Our target is an ATPase from Comamonadaceae, or possibly just one domain of it. The site we are looking at is built largely from loops and a stretch of helix, with some strand residues alongside, and it is rich in tryptophan and methionine.

Here is the target: MHHAPFTISRLLKAPRPLVWEVYSSPAHLQHWLGPKGSTVTHSQLDFREGGSYHYAMTLEGGMELWGKWLFLELQAPEKLVLVQCFSDPQGGATRNPWAAGWPMYTHSTTTLTEQDGGTLMTLVWAPHEASAEEEALFAASHDSMRQGWSGNIDVLEDYLSLLQTA

And here is our starting design, a helical minibinder of 83 residues: SDDDDDEDELIELLKRLIFALFNFGNEDAKQRIYEIFERMGLDDDEAEELLRRILRDAFGASDEARDYLVREIREFMREERRR

The two are predicted to dock like this:
């Protein structure tokens, strides 16, 4: 059974070195990571292949979520490959608290390409080691995923603009 | 078509909208969820009960996630009824 992966792109109005910096620093990640309106409350980054990022955020309305990334490939300043899951506060992997049928693990590839004086960011996102049912739920969710990622990228754009304004 | 089939179609649409709302912040889903509850003739308490049942039974959502979404939807419905 074949499902196309999810893909979203945005031309960011920032030089690639700056965009890479905001992905690779816990001080920056905490300002743009997560759904629009969320606030990062925990951020621990080991930015290397085989390293991890463990974080918590509080959603609008007060619900706390924990997540974890495992870095598979880092090619500065242009490529970041990771596997991600929800987690507990101790860094153990947990299932999506909203939907138990969501893939436990997902795989993302982010690439940064210099273009038109800015940076074209492309995210490819897919289930990782998921059951057929989990793959089907992920595939059925692309419209909602696009909206969520678009909101997150808007926050990233605002943050990049702030960094570039003295 | 069978009444059970029509209600099943509304429930399936409701499940997709609920999933979109709490996983990805799809705020358009709140309005569509409200419209489905209205089409089904549910008052706020009946809508909450259905929502909690779907979250528990169809999604296996945690207690915290269920409480969060119920609060968000009830607030939206209260605001819509004022307008």
């Amino acid at each position: 059974m074949h499902h196309a992966p999810f893909t979203i792109s945005r031309l960011l109005k920032a030089p690639r070195p700056l965009v890479w910096e905001v992905y690779s620093s816990p001080a920056h990640l905490q300002h743009w990571l997560g759904p629009k309106g969320s606030t990062v409350t925990h951020s621990q980054l080991d930015f290397r292949e085989g390293g991890s990022y463990h974080y918590a955020m509080t959603l609008e309305g007060g619900m706390e979520l924990w997540g974890k990334w495992l870095f598979l490939e880092l090619q500065a300043p242009e490529k970041l490959v990771l596997v991600q899951c929800f987690s507990d506060p101790q860094g153990g992997a947990t299932r999506n608290p909203w939907a138990a049928g969501w893939p436990m693990y997902t795989h993302s590839t982010t690439t940064l390409t210099e273009q038109d004086g800015g940076t074209l960011m492309t995210l490819v996102w897919a289930p990782h080691e998921a059951s057929a049912e989990e793959e089907a739920l992920f595939a059925a969710s692309h419209d909602s995923m696009r909206q969520g990622w678009s909101g997150n990228i808007d926050v990233l754009e605002d943050y990049l603009s702030l960094l570039q304004t003295a | 078509s069978d009444d059970d089939d029509d209600e099943d179609e509304l429930i399936e649409l409701l499940k997709r909208l609920i999933f979109a709302l709490f996983n990805f912040g799809n705020e358009d889903a709140k309005q569509r969820i409200y419209e489905i509850f209205e089409r089904m003739g549910l008052d706020d308490d009946e809508a909450e009960e259905l929502l909690r049942r779907i979250l528990r039974d169809a999604f296996g959502a945690s207690d915290e996630a269920r409480d969060y979404l119920v609060r968000e939807i009830r607030e939206f419905m209260r605001e819509e009824r004022r307008r």

Every structure and outcome here comes from computation, and none from measurement. Each variant makes substitutions in the binder, beginning from the best design so far, which I call the working design.

## Variant 1: Arg16 and Ala65

We begin with Arg16→Gln and Ala65→Arg. Arg16, in helix 1, has no lasting contact with the target, while Ala65, in helix 4, rests against the target's Pro97 and Trp98.

The predicted effect on binding is unfavorable. The variant cannot be placed reliably on the target, perhaps because a long, charged arginine fits badly where a methyl group meets two rings.

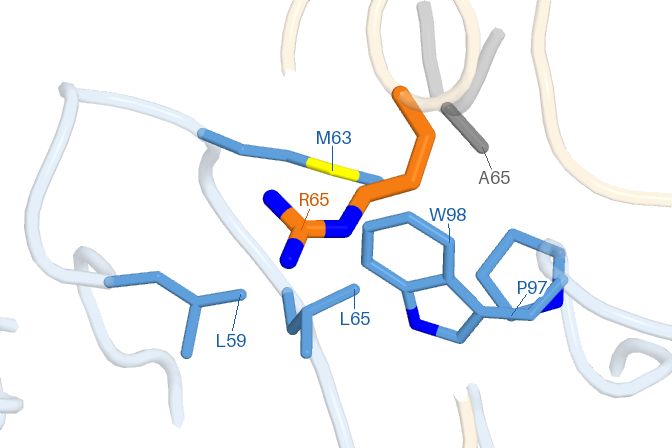
Ala65→Arg is overlaid on the earlier pose near the target's Pro97 and Trp98, with the old side chain gray, the new one orange and target residues blue. Dashes in these pictures mark polar contacts in a single prediction; the text follows the consensus of the predictions, so the two can differ.

## Variant 2: Phe19, Phe24 and Ala61

Next come Phe19→Gln, Phe24→Asp and Ala61→Leu. From helix 1, Phe19 meets the target's Ala99, Trp102 and Ser141, and Phe24 meets its Trp125, Ser144, Met145 and Gly148. Ala61, in a binder loop, touches the target's Trp98.

With the working design as the baseline, these substitutions lower predicted affinity. No dependable arrangement emerges. Exchanging two aromatic rings for polar groups plausibly costs hydrophobic packing, though the leucine may contribute too.

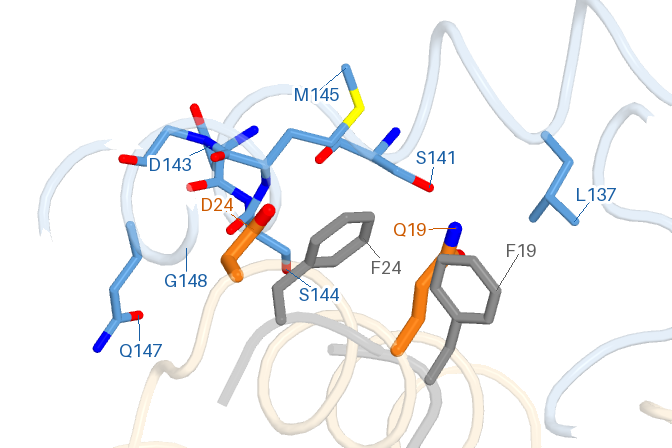
Phe19→Gln and Phe24→Asp are overlaid on the earlier pose beside the target's Leu137, Ser141, Ser144 and Met145.

## Variant 3: Phe19, Ala20 and Phe59

Now consider Phe19→Tyr, Ala20→Lys and Phe59→Tyr. We have just met Phe19, and its neighbor Ala20 grazes the target's Ser144. Phe59, in helix 3, lies against the target's Ala99 and shares a backbone hydrogen bond with its Ala100.

Modelling this trio suggests poorer binding. The complex is too uncertain to read, so crowding by the added hydroxyls or the lysine is only a guess.

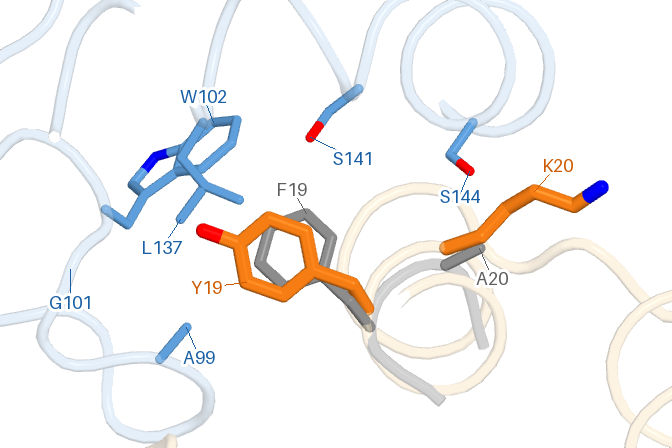
Phe19→Tyr and Ala20→Lys are overlaid on the earlier pose near the target's Ala99, Trp102, Ser141 and Ser144.

## Variant 4: Asn23 and Glu64

Asn23→Ser and Glu64→Asp each shorten a side chain. Asn23, in helix 1, hydrogen-bonds to the target's Asn96, and Glu64, in helix 4, leans on the target's Met63.

The modelled complex is likely looser than with the working design. We get no trustworthy view of the contacts, but the shorter side chains may fail to reach their partners. The starting design remains our working design.

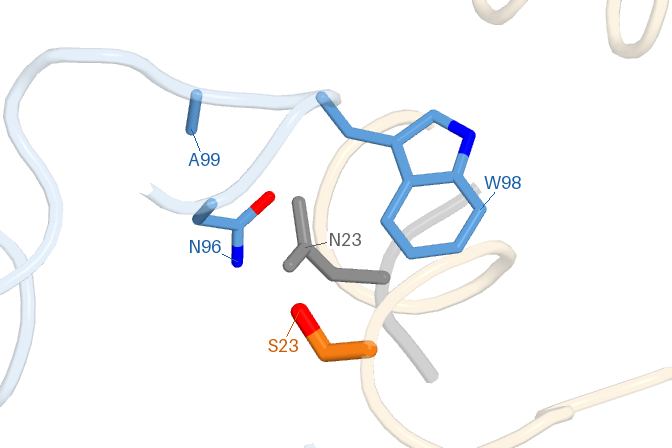
Asn23→Ser is shown with the target's Asn96, Trp98 and Ala99.

## Variant 5: Leu10, Ser62 and Glu75

Here we have Leu10→Tyr, Ser62→Thr and Glu75→Lys. Leu10 in helix 1 and Glu75 in helix 4 make no consistent target contact. Ser62, in a loop, hydrogen-bonds backbone to backbone with the target's Pro97.

This set is worth a look, because it improves predicted binding, and all three substitutions enter the working design. Thr62 keeps the hydrogen bond and also presses against that proline. Its extra methyl group is a plausible explanation, although the other two substitutions could act indirectly.

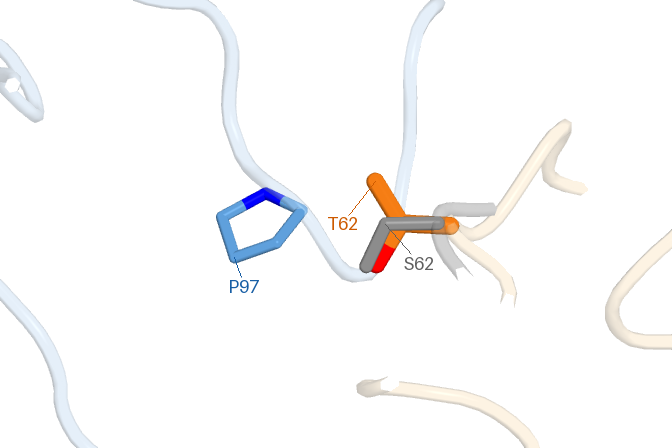
Ser62→Thr is shown beside the target's Pro97.

## Variant 6: Asn26 and Glu72

We move to Asn26→Val and Glu72→Phe. Asn26, in a loop, hydrogen-bonds to the target's Gln147. Glu72, in helix 4, only brushes the target's Glu60 and Gly61.

Predicted affinity goes up, and we carry both forward. Val26 now nestles against the glutamine, while Phe72 just skims the target's Glu60. Elsewhere, the binder's Phe19 reaches the target's Leu137, and the binder's Arg71 loses its hydrogen bond to the backbone of the target's Gly61. The added packing may outweigh the lost bonds, but neither substitution can take sole credit.

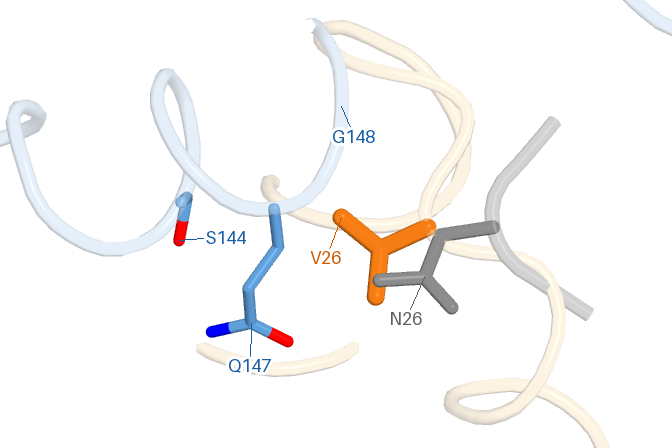
Asn26→Val is shown with the target's Ser144, Gln147 and Gly148.

## Variant 7: Phe24 and Tyr68

Phe24→Tyr adds a hydroxyl, and Tyr68→Phe removes one. Phe24 currently sits among the target's Trp102, Ser141, Ser144 and Met145. Tyr68, in helix 4, covers the target's Leu59, Glu60, Gly61 and Met63 and hydrogen-bonds to the backbone of that glutamate.

For binding, the prediction is strongly unfavorable. Phe68 keeps the same neighbors but loses the hydrogen bond, and Tyr24 exchanges the target's Ser141 for its Trp125. The cost may come from the missing bond, from putting a hydroxyl in a largely nonpolar pocket, or from both.

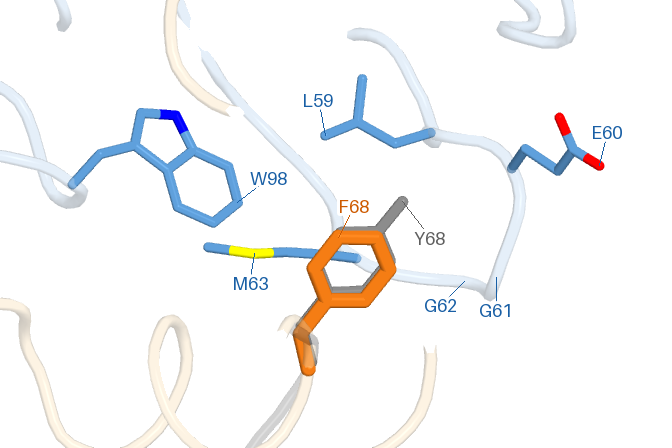
Tyr68→Phe is shown with the target's Leu59 through Met63 and Trp98.

## Variant 8: Ala58 and Leu69

Our next pair is Ala58→Asp and Leu69→Ala. Ala58, in helix 3, has no regular partner on the target, while Leu69, in helix 4, touches the target's Trp98.

Relative to the working design, the pair raises predicted affinity, so both are kept. Neither new residue holds a contact with the target, and the contacts do not explain the gain.

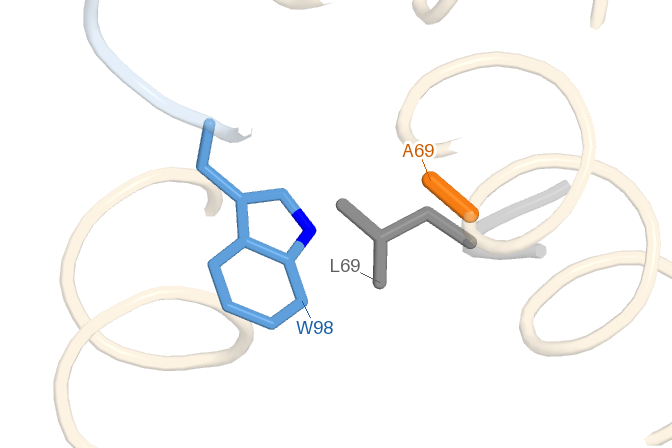
Leu69→Ala is shown with the target's Trp98.

## Variant 9: Phe22 and Gly60

Now take Phe22→Met and Gly60→Tyr. Phe22, in helix 1, lies against the target's Trp98, and Gly60, in a binder loop, grazes the target's Ala100.

The calculation suggests much poorer binding. Met22 still meets the tryptophan, Tyr60 settles on the alanine, and Val26 picks up the target's Ser144. However, the binder's Phe59 and Ala61 lose their packing against the target's Ala99 and Trp98, respectively. Glycine allows unusual backbone angles, so replacing it may distort this loop, though the methionine could also matter.

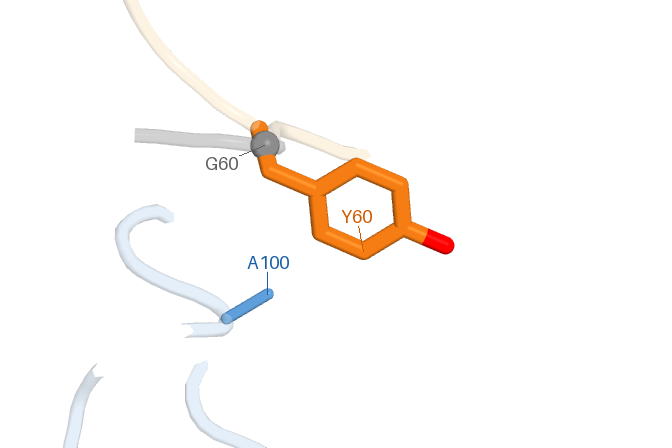
Gly60→Tyr is shown beside the target's Ala100.

## Variant 10: Phe22 and Ala65

This variant combines Phe22→Leu and Ala65→Ile. Both original residues touch the target's Trp98, and Ala65 also touches its Pro97.

The computed complex is likely far looser than with the working design. No convincing binding mode appears. One possibility is that the branched isoleucine needs more room than this surface offers.

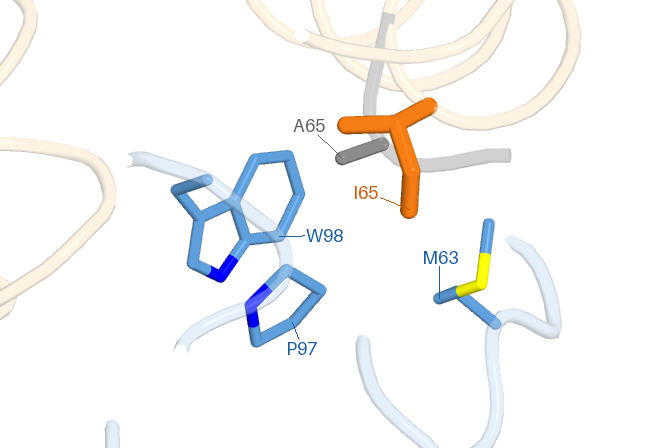
Ala65→Ile is shown with the target's Met63, Pro97 and Trp98.

## Variant 11: Phe22 and Phe59

Phe22→Leu returns, now with Phe59→Tyr. Recall that Phe22 contacts the target's Trp98, and Phe59 its Ala99 and Ala100.

The pair is worth a look, because it leaves predicted binding about where it is, and the working design stays. Both new residues preserve the old contacts, and the binder's Asn23 gains one with the target's Trp98. Both substitutions seem tolerated, which points toward Ala65→Ile as the trouble in the previous variant.

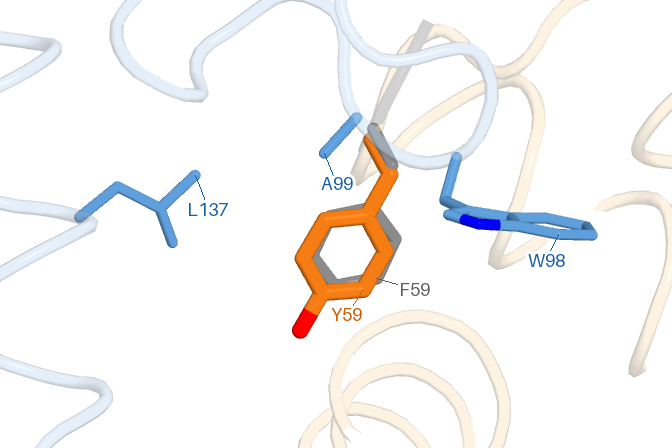
Phe59→Tyr is shown with the target's Trp98, Ala99 and Leu137.

## Variant 12: Phe59 and Ala61

Next are Phe59→Trp and Ala61→Ser. Both positions face one target loop, with Phe59 at its Ala99 and Ala100 and Ala61 at its Trp98.

Predicted affinity goes down sharply. The binder's placement is unresolved, so we can only speculate that a polar serine suits the target's tryptophan poorly, alone or together with the larger ring nearby.

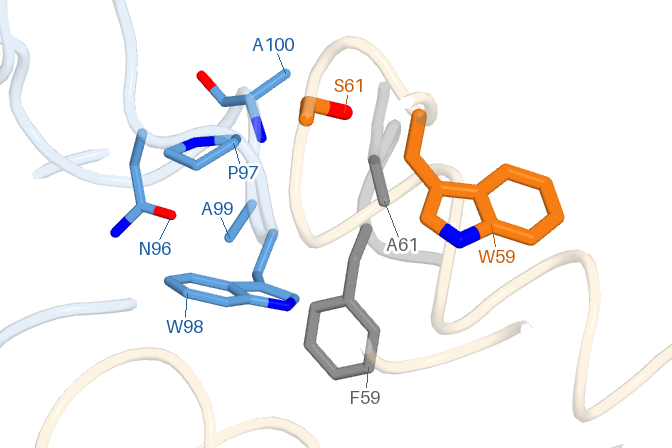
Phe59→Trp and Ala61→Ser are overlaid on the earlier pose along the target's Asn96 through Ala100.

## Variant 13: Ala61 and Glu64

We turn to Ala61→Val and Glu64→Tyr. The binder's Ala61 rests on the target's Trp98, and the binder's Glu64 on the target's Met63.

The expected effect on binding is unfavorable. Both contacts survive, and Tyr64 adds a hydrogen bond to the backbone of the target's own Glu64. Yet the binder's Phe59 comes away from the target's Ala99, perhaps because the bulkier valine shifts the binder loop.

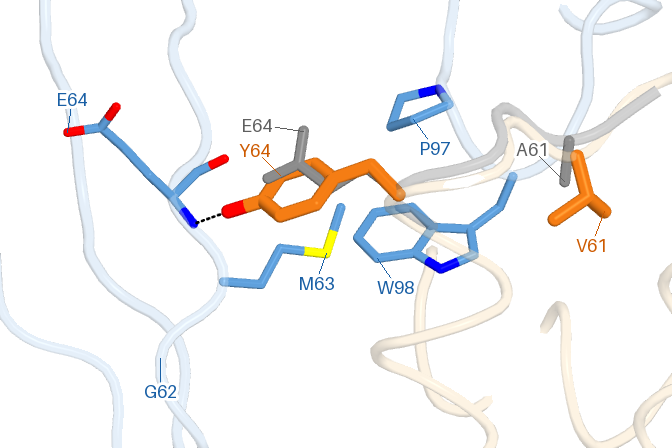
Glu64→Tyr and Ala61→Val are shown with the target's Met63, Glu64, Pro97 and Trp98.

## Variant 14: Val26 and Ala65

Val26→Ile and Ala65→Ile both add hydrophobic bulk. Val26 touches the target's Gln147, and Ala65 its Pro97 and Trp98.

Against the working design, they greatly lower predicted affinity. Both isoleucines keep those partners, and Ile65 also reaches the target's Met63, but the binder's Tyr68 loses the target's Leu59. Ala65→Ile has now appeared in two large setbacks, which suggests that bulk here pushes helix 4 out of position.

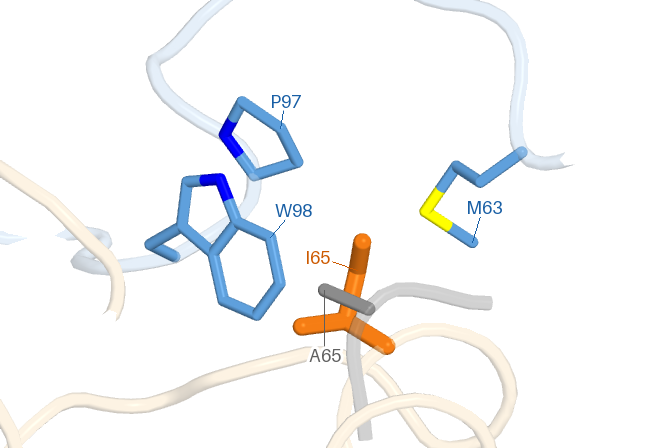
Ala65→Ile is shown among the target's Met63, Pro97 and Trp98.

## Variant 15: Phe59, Glu64 and Arg71

Here are Phe59→Trp, Glu64→Arg and Arg71→Thr. Phe59 engages the target's Ala99 and Ala100. In helix 4, Glu64 touches the target's Met63, and Arg71 only brushes its Gly61.

Modelling suggests essentially unchanged binding, so none is kept. Trp59 retains its contacts and adds the target's Leu137, Arg64 still meets the methionine, and Thr71 has no stable partner. Tryptophan thus seems acceptable here, which casts suspicion on Ala61→Ser in variant 12.

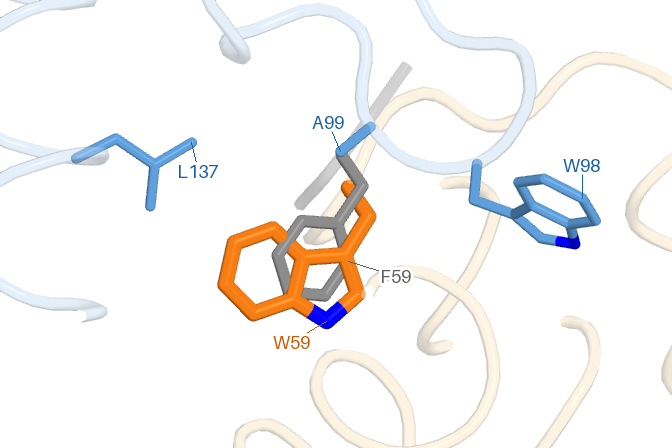
Phe59→Trp is shown with the target's Trp98, Ala99 and Leu137.

## The final design and its interface

The best design overall is variant 8, predicted to bind far better than the start and with a confidently modelled interface. It carries Leu10→Tyr, Asn26→Val, Ala58→Asp, Ser62→Thr, Leu69→Ala, Glu72→Phe and Glu75→Lys.

Here is its sequence: SDDDDDEDEYIELLKRLIFALFNFGVEDAKQRIYEIFERMGLDDDEAEELLRRILRDDFGATDEARDYAVRFIRKFMREERRR

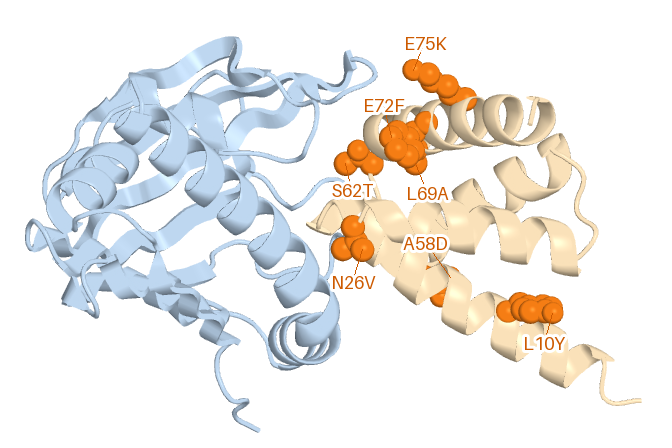
The final complex has the target in pale blue and the binder in pale orange, with side chains that differ from the start as orange spheres.

So what does this target want? Because substitutions always come in groups, each preference is an inference. On the binder's helix 1, the predictions favor phenylalanines at 19 and 24, against the target's Trp102 and the helix bearing its Leu137 and Met145. They also favor phenylalanine or leucine at 22, facing the target's Trp98, and asparagine at 23, bonding to its Asn96. Just beyond, valine at 26 suits the target's Gln147.

Along the target's Pro97 to Ala100, the predictions favor a close fit with backbone hydrogen bonds. For the binder, that means an aromatic residue at 59, glycine at 60, threonine at 62 and small alanines at 61 and 65. Tyrosine at 68 supplies both packing and a bond to the backbone of the target's Glu60, while binder position 64 appears to accept a long side chain of either charge.

The changes to avoid, by these predictions, are polar groups at binder positions 19 and 24, larger residues at 60, 61 and 65, and loss of the hydroxyl at 68.